The target is a bacterial thioesterase domain-containing protein: MQTSENTNFQLPDLKNSMGENLGIEFQSIQSGLVEATMPVDHRTCQPFGILNGGASLALAEIMAGHGSVPLCGPDQMPCGIQVSASHVSMMPVGTFVKATARLIQRGATLHVWNVDITSPSGKLISTARVVNLIVKKRQ

The starting design is an 86-residue minibinder: MSKKDKKRKKKEKQFEKIFKELEKLLDRLSPADKETVEDSMEYIRLLLRKGRDLGFALPQIIEHLEKAAGDDPDVQEVIAKLKAYQ

Predicted starting complex, target first:
Amino acid sequence: MQTSENTNFQLPDLKNSMGENLGIEFQSIQSGLVEATMPVDHRTCQPFGILNGGASLALAEIMAGHGSVPLCGPDQMPCGIQVSASHVSMMPVGTFVKATARLIQRGATLHVWNVDITSPSGKLISTARVVNLIVKKRQ
Amino acid sequence: MSKKDKKRKKKEKQFEKIFKELEKLLDRLSPADKETVEDSMEYIRLLLRKGRDLGFALPQIIEHLEKAAGDDPDVQEVIAKLKAYQ
């Protein structure tokens, strides 16, 4: 019998959000595993034509947030409380990055995600850590 | 198949033919330039599969090619084919 951890969850609609503005597209969301892409273009680049590390931080936080949602109970929601990254290679404008978020720790009150951002061929561009606090929804 | 799907697939085939020619030239580039051009090609492929406007992706790959090997006549032939879609 397949558990919810092996199920592909419905992908979020990013219309009217930062994710849409940055061109982020989810490829899959599974229990503890999220895959997405983000373009390297005028939306995400610095003026001098390379990927902005801040866009990479936004990508990581957005992926981890949406990854935590299906792991929460119906009265709970994730709240991002920390994101940090090391940006280890440059990506030139006119390309895109692939990203994989993997759940490192699923606690009762905290989810810890690692997000690796790579070139299309697999070269590491950034590695990030995201912490989500799991809180009760307000009425 | 819808009219939109037929147009998208025709454009994909047109670019894939151009990219097949470009792939034969990639080993003439420096390793860094080859990597950039390959990543740029993959971005255009992604946009084409999604039925998206190429936007600045097209002038950007052309710029990468000009910087990498602009005086190579075979590369210039590929650039000319790409410019036809601007």

The site combines target strands, including E25, P39 and G94 to F96, with loops carrying D41, P92, V93, P120 and K123. The binder faces it with helices 2 and 3 and the loop between them. Each step changes the parent, meaning the best design so far. All structures and effects here are computed predictions, plausible but never measured.

## Step 1: H64V

Relative to the parent, would H64V be expected to raise or lower binding? Lower it, most likely, and by a lot. H64, on binder helix 3, hydrogen-bonds to the backbone of target V93. Valine has no polar group to offer and makes no lasting contact. Other contacts shift too, but the missing bond is the likeliest cause.

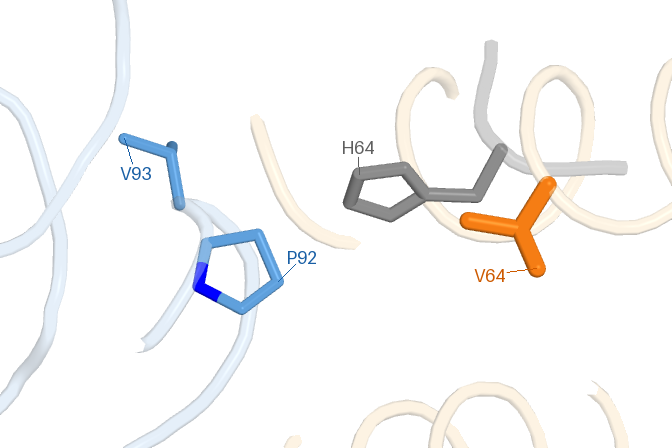
H64V beside target P92 and V93, with the old side chain gray, the new one orange and target residues blue. The close-ups each come from a single predicted structure, whose polar contacts are dashed; some don't hold up in repeat predictions, and the text doesn't count them.

## Step 2: R52L

What does R52L do to predicted affinity? It reduces it. R52, in the binder's loop, forms a salt bridge with target E25. Uncharged leucine only grazes that glutamate, suggesting that the ion pair is worth having.

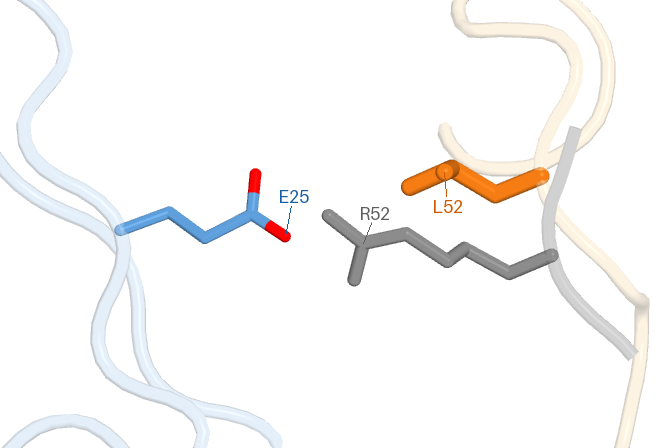
R52L beside target E25.

## Step 3: S40A

What's the verdict on S40A? Favorable: stronger predicted binding, so this becomes the parent. Serine, on binder helix 2, hydrogen-bonds to the backbone of target G94, whereas alanine just brushes G94 and T95. The contacts don't explain the gain. Alanine's strong preference for helices may outweigh the lost bond.

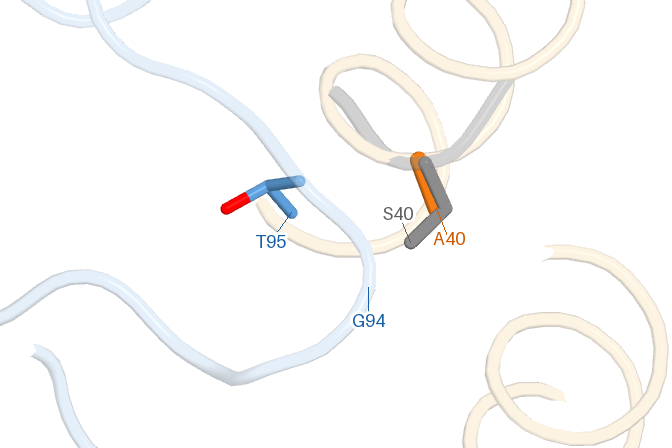
S40A beside target G94 and T95.

## Step 4: R52K

Would R52K be expected to raise or lower binding? Neither, most likely, and the parent stays. Lysine keeps the salt bridge to target E25. Taken with the leucine result, this suggests that positive charge matters more than which residue supplies it.

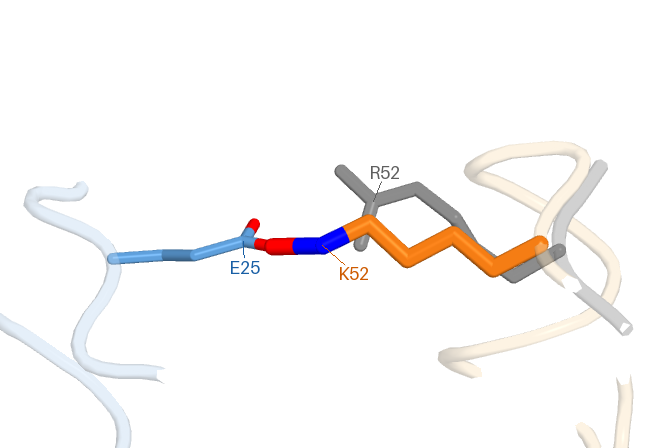
R52K beside target E25.

## Step 5: Y43H

What does Y43H do to modelled affinity? It reduces it sharply. The tyrosine, on binder helix 2, lies across target P39, G94, T95 and F96. Histidine adds hydrogen bonds to the backbone of G94 and T95 but no longer reaches P39. Broad coverage by a large ring seems to count for more than those bonds.

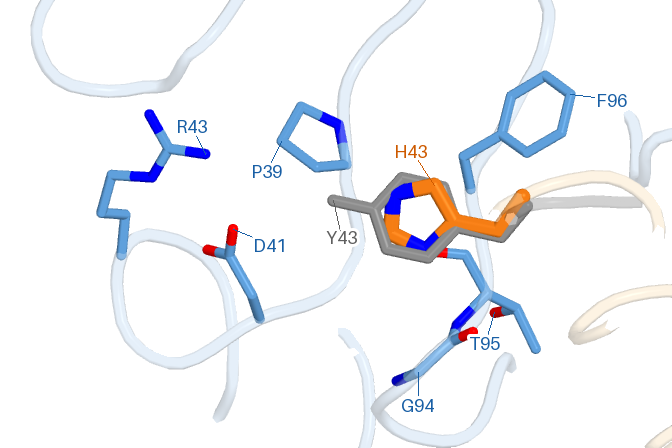
Y43H among target P39, D41, R43, G94, T95 and F96.

## Step 6: T36M/Y43F/R52M/Q60G

What's the verdict on T36M/Y43F/R52M/Q60G? Unfavorable: far weaker predicted binding, with no reliable placement on the target. In the parent, T36 touches target P92, Y43 covers the patch around F96, R52 pairs with E25, and Q60 rests on V93 and G94. The variant gives up a hydroxyl at 43, a charge at 52 and the whole side chain at 60, among other things, so no single change can be blamed.

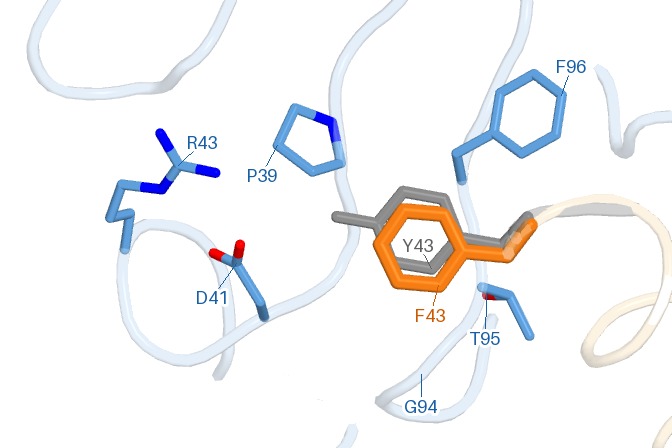
Y43F near target P39, D41, R43, G94, T95 and F96, with the variant laid onto the parent's pose.

## Step 7: A40G

Should A40G raise or lower binding? It is expected to lower it greatly. Both residues make only glancing contact with target G94 and T95, so the explanation may lie within the binder. Flexible glycine tends to destabilize helices, and this helix carries much of the interface.

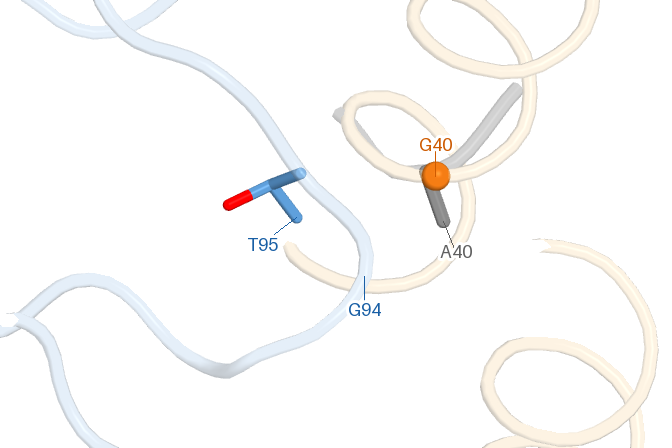
A40G beside target G94 and T95.

## Step 8: E35P/Y43T/K50R/R52K

What does E35P/Y43T/K50R/R52K do to predicted affinity? It reduces it. Proline removes the salt bridge from binder position 35 to target K123 and may strain helix 2. Threonine at 43 bonds to the backbone of target G94 and F96 but, like histidine, misses P39.

R50 and K52 both keep their bridges to target E25, and R50 adds hydrogen bonds to target Q27 and T37. Those additions may soften the loss, though the combination leaves this open.

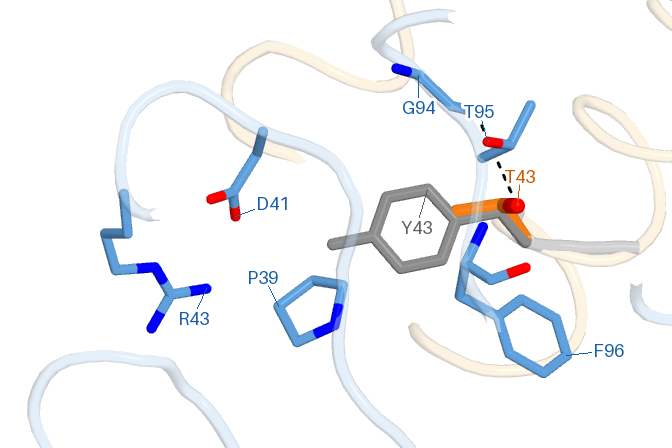
Y43T among target P39, D41, R43, G94, T95 and F96.

## Step 9: Q60F

What's the verdict on Q60F? Unfavorable: much weaker predicted binding, and the complex can no longer be modelled with confidence. Glutamine, on binder helix 3, fits against target V93 and G94. A rigid, bulky ring may not fit there, although without a dependable structure that remains a guess.

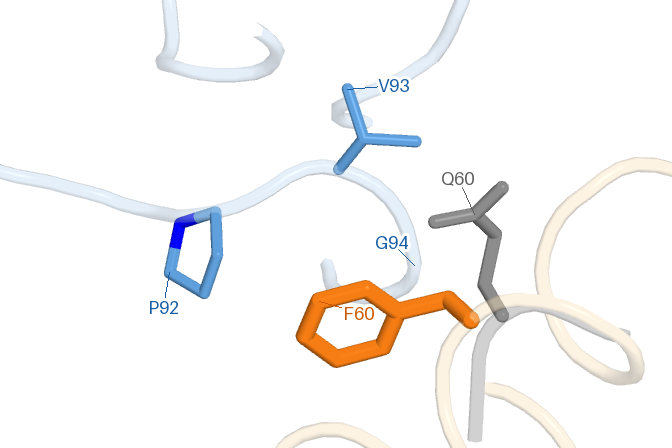
Q60F near target P92, V93 and G94.

## Step 10: G55D

Would G55D be expected to raise or lower binding? Raise it, most likely, and it is carried forward. Neither residue at this binder loop position holds a contact with the target. Nearby, however, binder F56 settles against target D41 and V93, and binder K50 now leans on target E25. Aspartate may steady the loop or the start of helix 3, helping its neighbours into place.

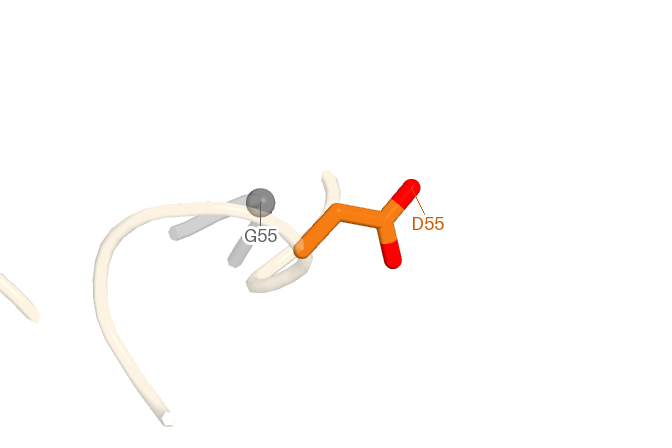
G55D, with no target residue close enough to draw.

## Step 11: H64Y

What does H64Y do to computed affinity? It leaves it about the same, so the parent stands. Tyrosine preserves the hydrogen bond to the backbone of target V93. Either polar ring apparently does the job that valine cannot.

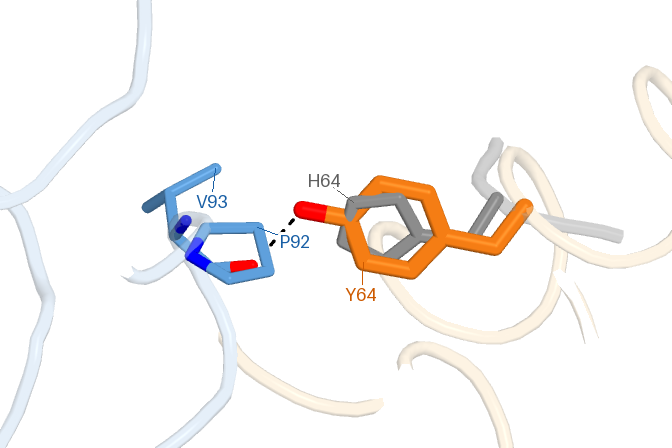
H64Y beside target P92 and V93.

## Step 12: R52K

What's the verdict on R52K, now with D55 in place? Indifferent: no real change in predicted binding, and arginine stays. The bridge to target E25 survives again. Binder E35 also nestles against target K123, with no evident benefit.

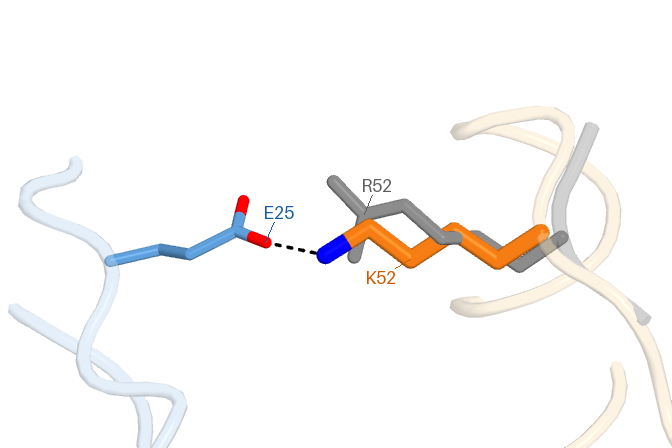
R52K beside target E25.

## Step 13: A40P

Should A40P raise or lower binding? It is expected to lower it steeply. Proline skims target G94 and T95 just as alanine does, but it lacks the backbone NH that a helix needs. Binder T36 leaves target P92, binder K50 loses its close fit to E25, and binder D39 gains a backbone hydrogen bond with T95. Those shifts are consistent with a distorted helix 2.

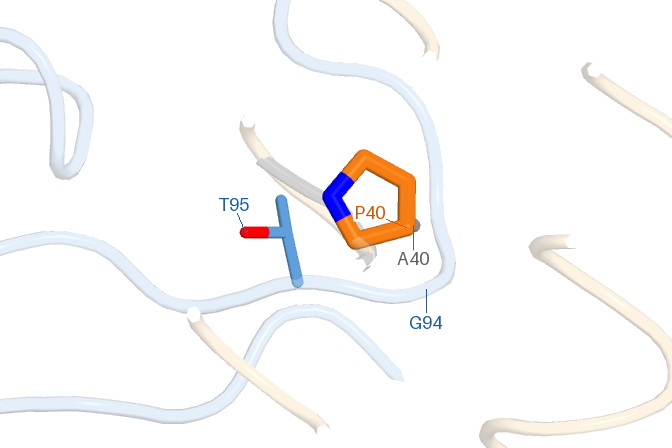
A40P beside target G94 and T95.

## Step 14: T36S

What does T36S do to predicted affinity? It reduces it. Threonine, on binder helix 2, sits against target P92, while serine, a methyl group smaller, hardly reaches P92 or T95. Binder H64 picks up contact with P92, but apparently not enough to replace that small nonpolar surface.

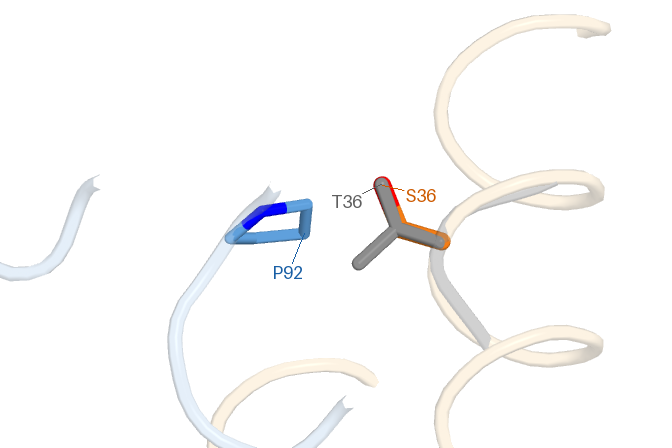
T36S beside target P92.

## Step 15: F56Y/E63K/H64Y/E66K

What's the verdict on F56Y/E63K/H64Y/E66K? Favorable: stronger predicted binding, and all four changes, each on binder helix 3, join the parent. Y56 keeps phenylalanine's contacts with target D41 and V93, and Y64 keeps the bond to the V93 backbone. Positions 63 and 66 have no steady target contact before or after. Elsewhere, binder E35 draws against target K123 and binder T36 slips off P92.

The contacts offer no clear explanation. H64Y alone is neutral, so the gain may come from the new hydroxyl at 56, the more positive charge, or the combination.

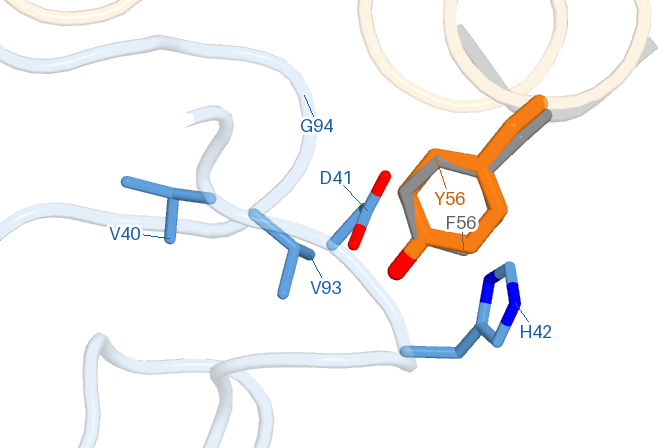
F56Y among target V40, D41, H42, V93 and G94.

## Step 16: D39A/A40V/L46Y/Y64R

Would D39A/A40V/L46Y/Y64R be expected to raise or lower binding? Lower it drastically, leaving no trustworthy bound structure. In the parent, D39 touches target T95 and P120, A40 sits near G94, L46 meets F96, and Y64 bonds to V93. Extra bulk at 40 or 46 could crowd the interface, but the four effects cannot be separated.

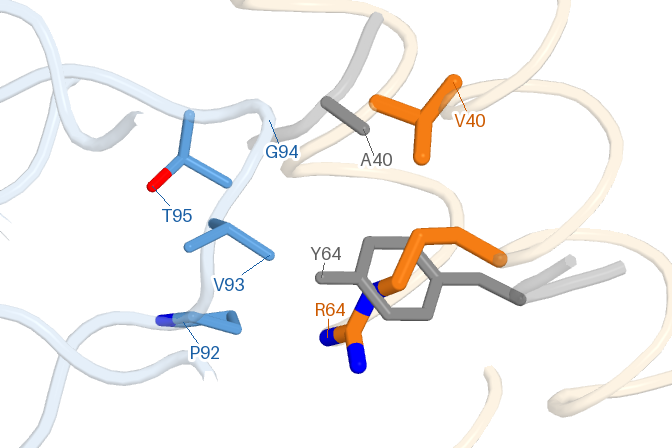
Y64R and A40V near target P92, V93, G94 and T95, with the variant laid onto the parent's pose.

## What this target wants

The best design comes from step 15 and carries S40A/G55D/F56Y/E63K/H64Y/E66K: MSKKDKKRKKKEKQFEKIFKELEKLLDRLSPADKETVEDAMEYIRLLLRKGRDLDYALPQIIKYLKKAAGDDPDVQEVIAKLKAYQ

Its interface is modelled with confidence, and it is predicted to bind far better than the start.

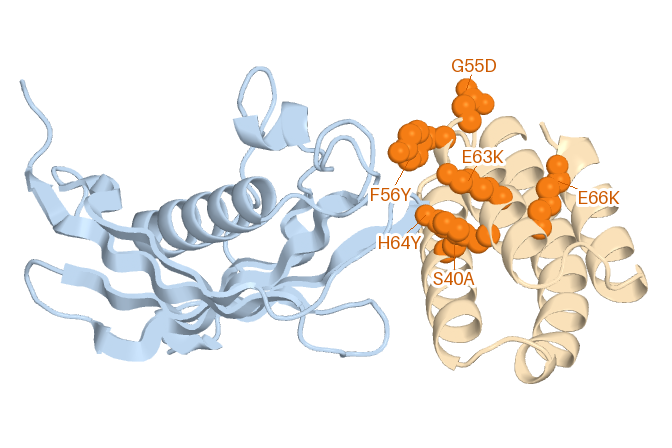
The final complex, with the target pale blue, the binder pale orange and side chains that differ from the start as orange spheres.

The predictions favor a binder that covers the target from V93 to F96. On helix 2, that means tyrosine at 43 reaching across to target P39, with L46 against target F96 and D39 and E42 against target P120. On helix 3, it means an aromatic ring at 56, glutamine at 60, and histidine or tyrosine at 64 to bond with the target's V93 backbone.

Complementary charges flank this patch: binder K50 and either arginine or lysine at 52 for target E25, and binder E35 for target K123. The models also prefer small, helix-friendly alanine at binder position 40, aspartate over glycine at 55, and threonine over serine at 36.

They argue against glycine or proline at 40, a smaller polar residue at 43, phenylalanine at 60, and nonpolar replacements that remove the salt bridge at 52 or the hydrogen bond at 64.